# Mutations in a nanobody modelled against Sm protein G

A methionine, with a flexible and nonpolar side chain, sits on a strand of Sm protein G from *Trichomonas vaginalis*, where several residues of a nanobody (VHH) gather around it. All structures and binding outcomes described here come from computation on modelled complexes, and none is measured.

Target sequence: MSVQMTQAQPPYPELKGHLQKQVKIMLNKDREVSGILTGFDHFMNLTIRDAQIKTPYDKAPVFCNSCVIRGTMILSVETLN

Starting nanobody: QVQLQESGGGLVQAGGSLRLSCAASGSTFGINAMGWYRQAPGKQREFVAISIRSIPFYAGSVKGRFTISRDNAKNTVYLQMNSLEPEDTAVYYCNVSVGSRRYWGQGTQVTVSA

Structure prediction before any mutation:
Amino acid sequence: MSVQMTQAQPPYPELKGHLQKQVKIMLNKDREVSGILTGFDHFMNLTIRDAQIKTPYDKAPVFCNSCVIRGTMILSVETLN
Amino acid sequence: QVQLQESGGGLVQAGGSLRLSCAASGSTFGINAMGWYRQAPGKQREFVAISIRSIPFYAGSVKGRFTISRDNAKNTVYLQMNSLEPEDTAVYYCNVSVGSRRYWGQGTQVTVSA
């Protein structure tokens, strides 16, 4: 079975229109992630491509081709045009 | 079915504030998300803010000025709009998602005068 018996669609259909768009994610402890939103799950864990991660300690940002941001760490998301 | 009751729109001067409310009733089991869209005359309806599992998402144009919040016990979403500008003038629509269905309010007019 390629899909769950009760779900033929991904959760949160309102997020579907934001896939493949640039986002800026504010996390706890003054951290930020920017990148392209590629996916989400029922727990609001987000997958981000071409991510740039900024922390208050570091002089230079960290780059990641693909990362998962746990929903429990997210304070807010800004969707960029 | 889900019924949405919006309130809080009106006329305000630039720099002012308004607080919109939207209460959902009826078949509200399994509400995924509650939020706000807006449509100005001659423009397409645009995303403003949405709360998904209590995580706020904002359009860039309103980030820092608008704050979305929910009272899950009352199935009510709020939009606190501060530092209003004439460009915020629009009909604001409440939007609620239950499963794969989306429900829309009738809209409430917000008019920001210079």

Numbering runs sequentially along each chain, not by an antibody scheme. The methionine is target M44, and the nanobody meets it with I52, R53, I55 and F57 of CDR2. Nanobody P56, Y58 and G60 form backbone hydrogen bonds along the target strand carrying V77 and T79. Residues from CDR1, CDR3 and the framework touch target Y12 and the adjoining helical residues E14 and H18.

Each variant is built on the best design so far, initially the starting nanobody, and compared with it. All mutations are in the nanobody.

## 1. R53K

Predicted binding is essentially unchanged by R53K. The CDR2 arginine rests against target Y12 and M44 and hydrogen-bonds to the backbone of target H42. Lysine keeps only the M44 contact, which suggests that the other interactions add little. The arginine stays.

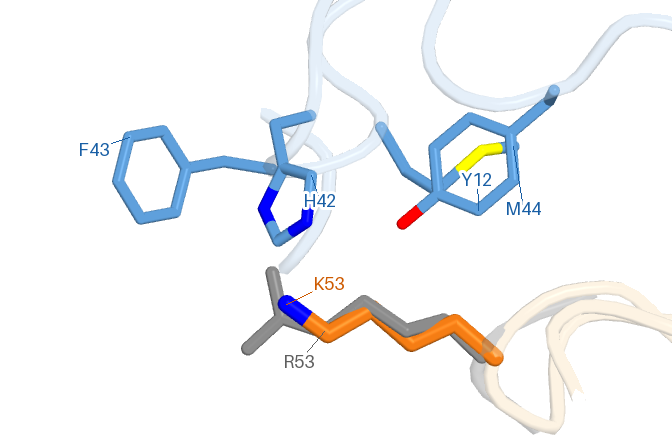
R53K beside target Y12, H42, F43 and M44, with the old side chain in gray, the new one in orange and target residues in blue. The close-ups each come from a single predicted structure, whose polar contacts are dashed; some don't hold up in repeat predictions, and the text doesn't count them.

## 2. Y58L

Y58L is predicted to impair binding and is not kept. Leucine makes the same backbone hydrogen bonds to target V77 and T79 as tyrosine, so the contacts do not explain the decline. An aromatic ring may support this stretch of CDR2 better.

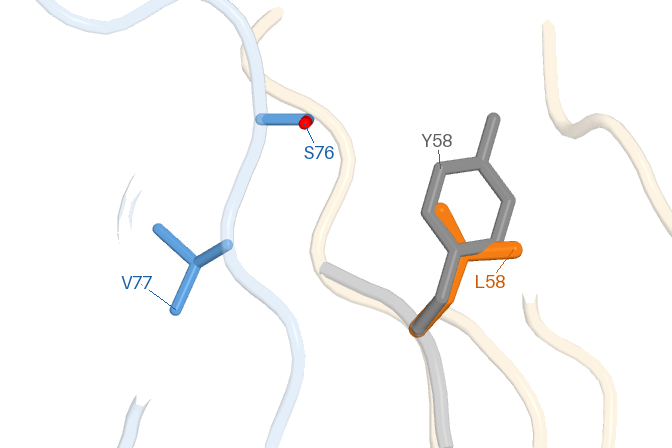
Y58L near target S76 and V77.

## 3. Y58K

With Y58K, computed binding goes down sharply, and tyrosine again stays. The backbone bonds survive, but nanobody N32, I52 and K63 lose touch with target Y12, E14 and E78, respectively. A flexible, charged side chain here may disturb how the nanobody sits.

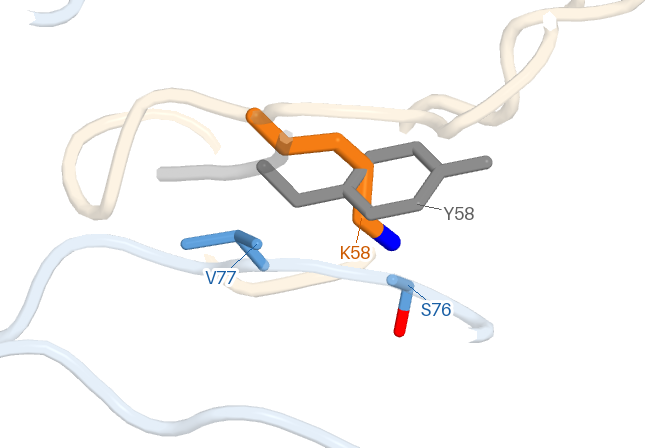
Y58K near target S76 and V77.

## 4. N32A+I55A

The N32A+I55A variant scores far below the best design so far and is discarded. Before mutation, N32 in CDR1 lies against target Y12, and I55 against target M44 and I74. Alanine shortens both side chains, plausibly removing useful packing, but the variant cannot be placed reliably on the target and neither mutation is isolated.

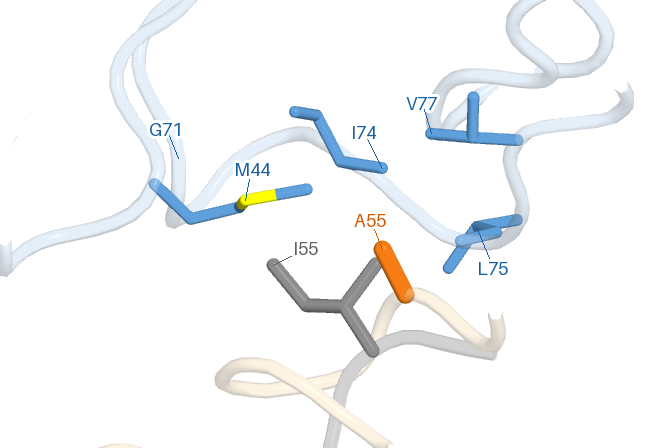
I55A with target M44, I74, L75 and V77.

## 5. I52L+S100D

Predicted affinity falls with I52L+S100D, so neither mutation is retained. Leucine keeps the isoleucine's contacts with target Y12, L15 and M44 but loses E14. In CDR3, S100 only grazes target P13, and aspartate finds no stable partner. Nanobody R53 gains a hydrogen bond to target Y12, while R102 leaves target E14. Either mutation could be responsible.

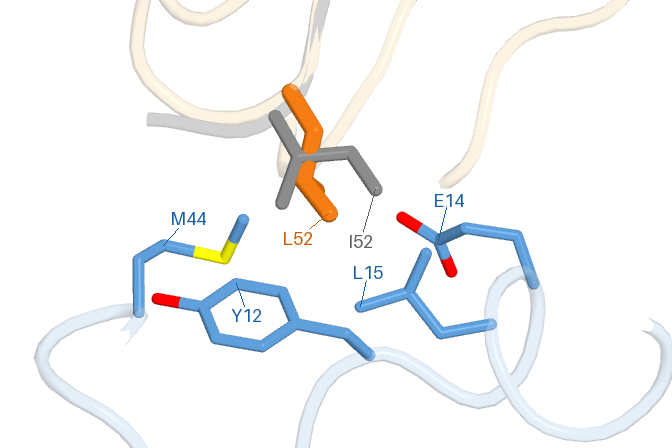
I52L among target Y12, E14, L15 and M44.

## 6. F57Y

F57Y makes predicted binding much weaker and is rejected. Phenylalanine sits among the nonpolar side chains of target L15, M44 and V77, whereas tyrosine yields no trustworthy model of the complex. The added hydroxyl probably points into a hydrophobic space where it lacks a hydrogen-bond partner.

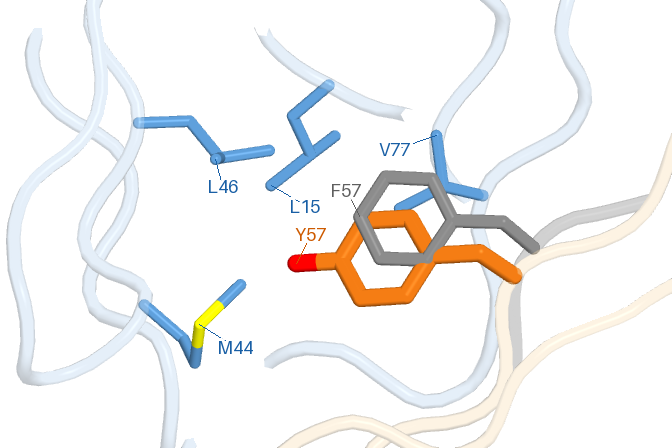
F57Y with target L15, M44, L46 and V77.

## 7. I55L+G99N

I55L+G99N is predicted to impair binding severely and is dropped. Leucine still meets target M44 and I74, while asparagine in CDR3 loses the glycine's faint touch on target P13. Nanobody R53 trades packing on target M44 for a hydrogen bond to Y12, and Y58 gains target S76. Nanobody N32 and R102 lose target Y12 and E14. Altered branching at 55 or lost flexibility at 99 could underlie this rearrangement.

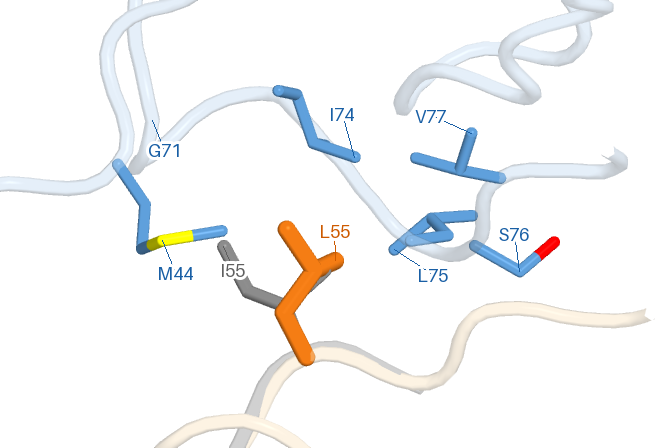
I55L near target M44, I74, L75 and V77.

## 8. F57W

With F57W, computed binding goes up, and the variant becomes the best design so far. Tryptophan keeps the contacts with target L15, M44 and V77, extends to H18, L37 and L46, and hydrogen-bonds to T79. The larger ring appears to fill the hydrophobic pocket more completely, and its NH offers a donor that phenylalanine lacks. Nanobody I52 loses its contact with target E14, at no evident cost.

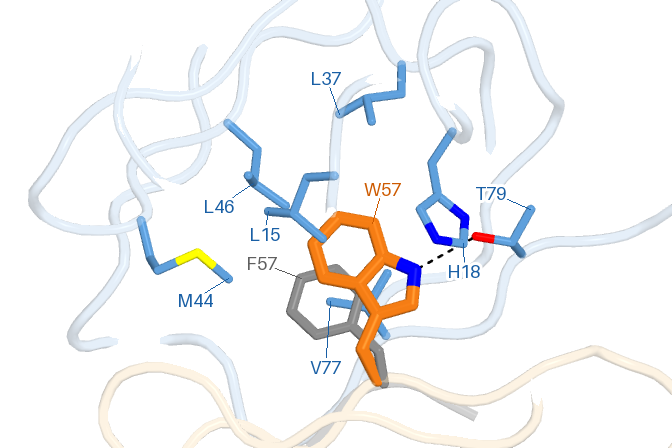
F57W among target L15, H18, L37, M44, L46, V77 and T79.

## 9. Y58F+S97I

For Y58F+S97I, predicted binding is weaker, and the pair is set aside. Phenylalanine preserves the backbone bonds to target V77 and T79. In CDR3, isoleucine replaces the serine's hydrogen bond to target E14 with simple packing. Depriving a carboxylate of a polar partner is a plausible cause, although S97I is not tested alone.

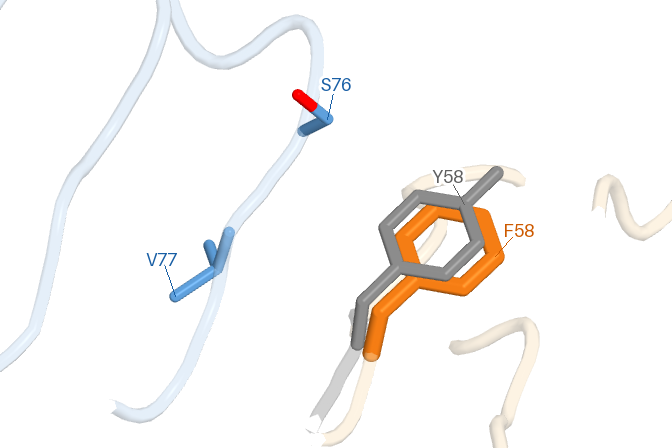
Y58F near target S76 and V77.

## 10. P56L+Y58F

Predicted affinity rises with P56L+Y58F, and both mutations join W57 in the best design so far. Proline lies against target L75 and S76 and makes a backbone hydrogen bond with V77. Leucine gives up that packing but bonds to the backbones of both L75 and V77. F58 keeps the tyrosine's backbone bonds, and nanobody R53 loses a contact with target F43.

Unlike proline, leucine has a backbone NH to donate, so longer pairing with the target strand is a likely explanation. The share due to F58 is unresolved.

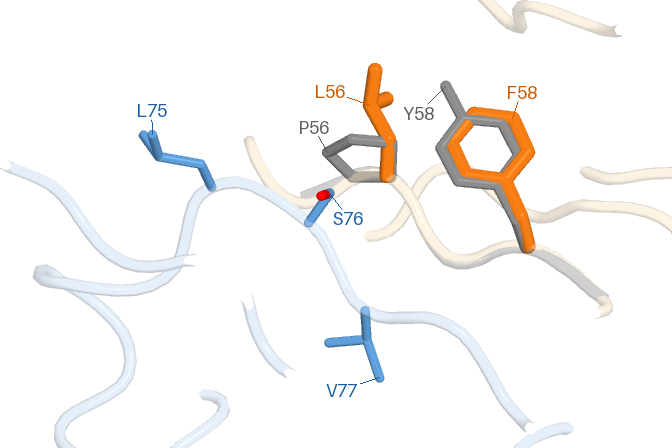
P56L and Y58F along target L75, S76 and V77.

## 11. I52L

On its own, I52L scores below the best design so far, and isoleucine remains. Both isomers touch target Y12, L15 and M44, though nanobody R102 loses target P13. The contacts explain little, but the β-branched shape of isoleucine may fit this surface better. The same effect may have contributed to variant 5.

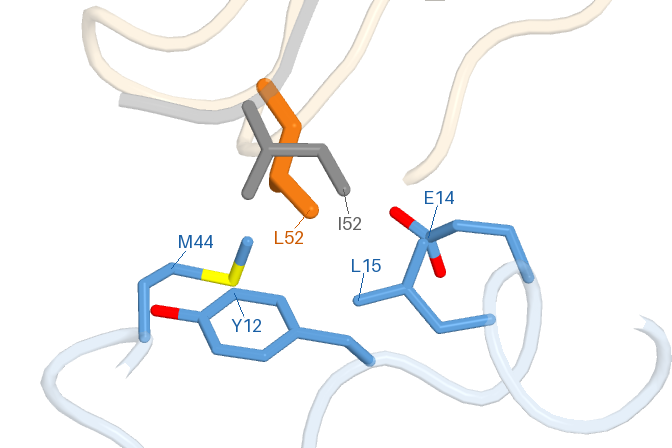
I52L among target Y12, E14, L15 and M44.

## 12. A33V+G99L

A33V+G99L leaves predicted affinity about level and is not adopted. Alanine in CDR1 only brushes target E14, whereas valine packs against both Y12 and E14. However, nanobody I50 loses target E14, and L99 makes no lasting contact where glycine grazed target P13. The added bulk seems to redistribute packing without net benefit.

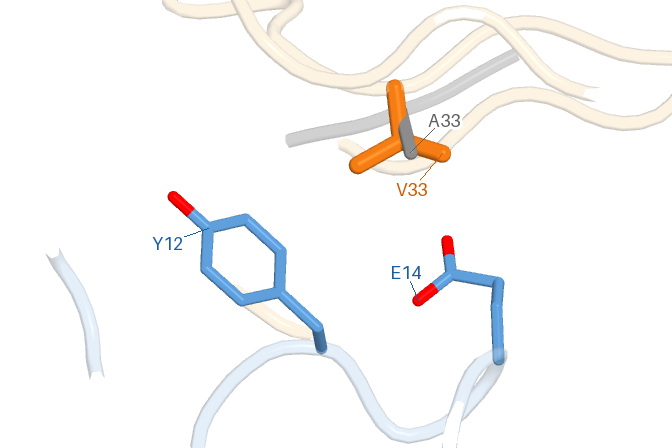
A33V beside target Y12 and E14.

## 13. I52K

Predicted affinity falls steeply with I52K, which is rejected. Lysine forms a salt bridge with target E14 and still touches L15 and M44, but loses Y12. The ion pair apparently cannot make up for replacing a compact hydrophobic side chain with a flexible, charged one.

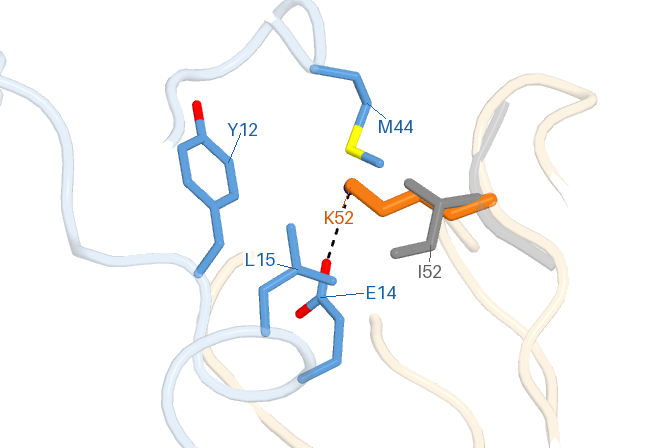
I52K among target Y12, E14, L15 and M44.

## 14. W57L

The W57L variant scores far below the best design so far, so tryptophan stays. Leucine reaches only target L15 and V77, probably leaving much of the pocket empty. Nanobody F47 moves from target H18 to E14, and Y37 gains a hydrogen bond to that glutamate as S97 loses its own. Nanobody I52 also loses target L15.

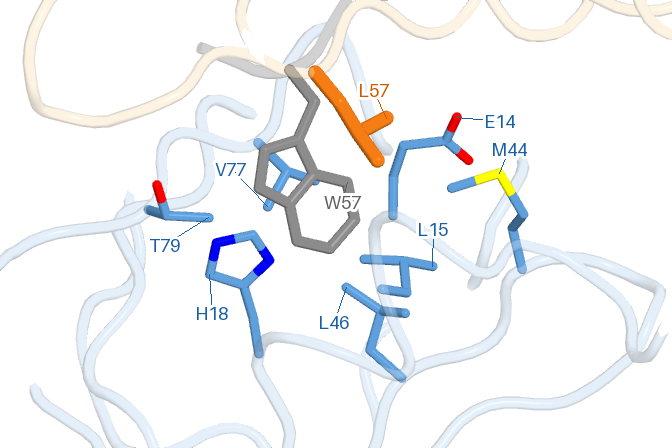
W57L with target L15, H18, M44, L46, V77 and T79.

## 15. G99D

G99D has no appreciable effect on computed binding, and glycine is retained. A marginal contact with target P13 becomes an equally marginal one with Q9. This CDR3 position lies at the fringe of the interface, where a charge can presumably stay in solvent.

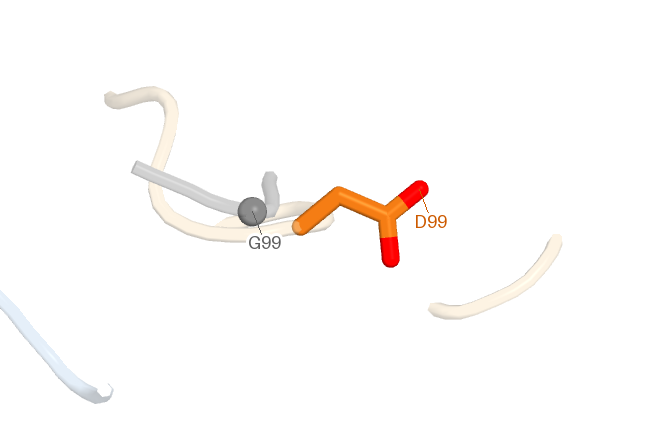
G99D, with no target residue near enough to be drawn.

## 16. R53M+W57Y

Computed binding goes down heavily with R53M+W57Y, and both mutations are discarded. Beforehand, R53 touches target M44 and W57 occupies the pocket; afterwards, the nanobody has no dependable placement. Tyrosine at 57 had the same effect alone in variant 6, making it the likelier cause, though methionine may contribute.

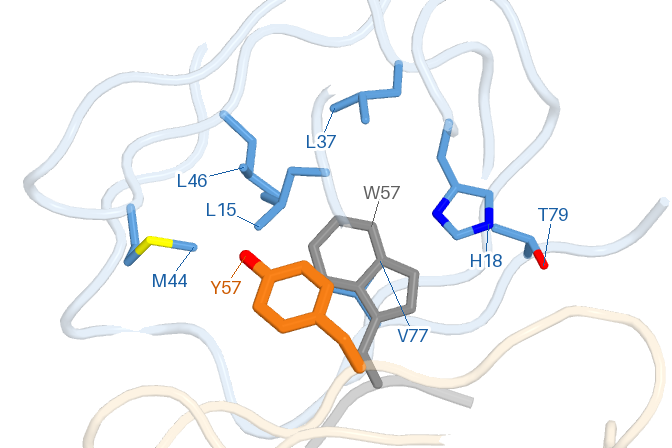
W57Y with target L15, H18, L37, M44, L46, V77 and T79.

## 17. W57E+S97Y

With W57E+S97Y, predicted binding is far weaker, and the variant is not pursued. Glutamate touches only target L15 and H18, hydrogen-bonding to the latter. Y97 keeps a hydrogen bond to target E14 and packs against it and Y12.

The nanobody shifts, and its L56 loses the backbone bonds to target L75 and V77. New hydrogen bonds from nanobody Y37 to target E14 and from S54 to the backbone of target I74 do not compensate. A carboxylate is probably ill suited to the nonpolar pocket, but the mutations are not separated.

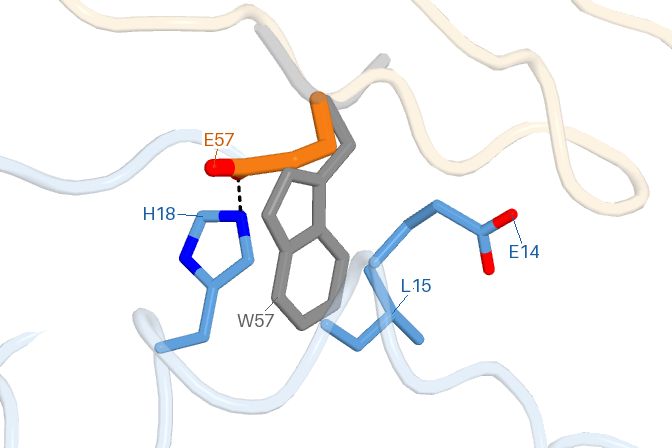
W57E near target E14, L15 and H18, with the old nanobody superimposed on the new pose.

## 18. I50P+F58Y

I50P+F58Y is predicted to impair binding greatly and is dropped. Tyrosine keeps the backbone bonds to target V77 and T79, but proline loses the isoleucine's contact with target E14. In CDR3, S97 loses its hydrogen bond to target E14, and R102 leaves both P13 and E14. Since earlier designs accommodate Y58, distortion of the start of CDR2 by proline is the more likely cause.

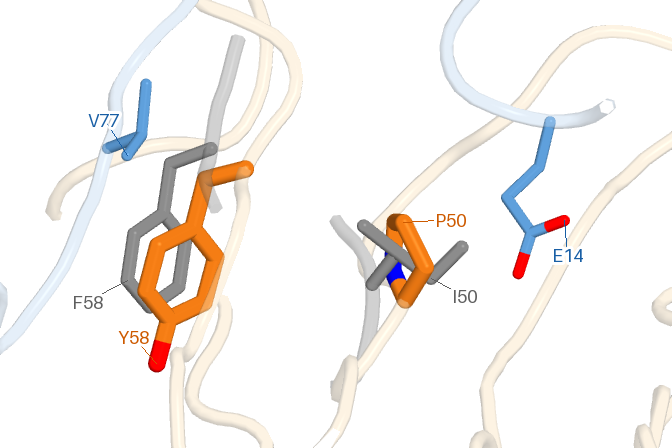
I50P and F58Y with target E14 and V77.

## 19. A33S+W57F

Predicted affinity falls markedly with A33S+W57F, and neither mutation is kept. Serine turns a slight touch on target E14 into a hydrogen bond. Phenylalanine retains target L15, M44 and V77 but gives up H18, L37, L46 and the bond to T79. This reverses variant 8, so the smaller ring probably accounts for much of the loss.

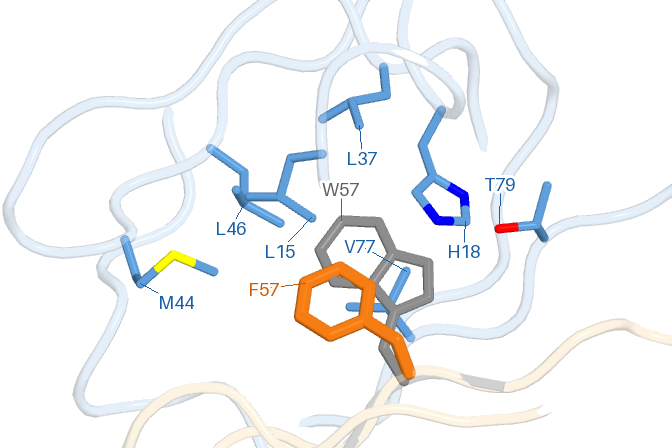
W57F among target L15, H18, L37, M44, L46, V77 and T79.

## The final design

The best design overall is variant 10, which carries P56L+F57W+Y58F. Its predicted binding is much stronger than that of the starting nanobody, and its interface is modelled with confidence.

Final nanobody: QVQLQESGGGLVQAGGSLRLSCAASGSTFGINAMGWYRQAPGKQREFVAISIRSILWFAGSVKGRFTISRDNAKNTVYLQMNSLEPEDTAVYYCNVSVGSRRYWGQGTQVTVSA

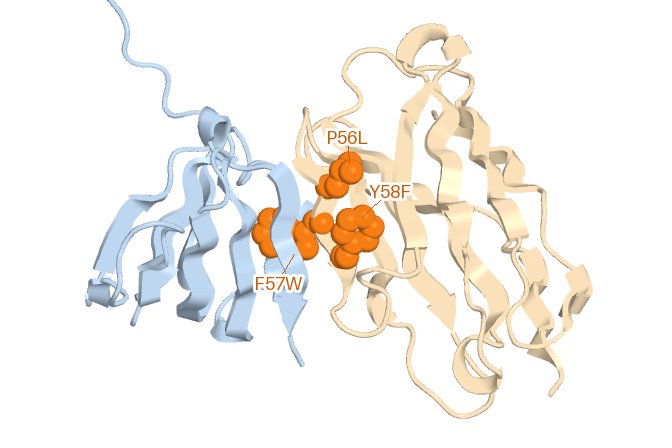
The final complex, with the target in pale blue, the nanobody in pale orange and the side chains that differ from the start as orange spheres.

## What the target asks of a binder

The predictions favor an interface carried by CDR2. Tryptophan at 57 is preferred in the pocket formed by target L15, H18, L37, M44, L46 and V77, where it also hydrogen-bonds to T79. Around it, the models favor backbone pairing with target L75, V77 and T79 through nanobody positions 56, 58 and 60, with a free NH at 56 and an aromatic side chain at 58.

Isoleucine is favored at 52, against target Y12, L15 and M44. Keeping I50, I55 and a serine at 97 to bond with target E14 also looks prudent, though these change only in paired mutations. Lysine at 53 and aspartate at 99 are tolerated without predicted gain.

The predictions argue against tyrosine, leucine or a charge at 57, against lysine or leucine at 52 and 58, and probably against proline at 50. New polar contacts with target E14 do not rescue computed binding in variants that give up hydrophobic packing.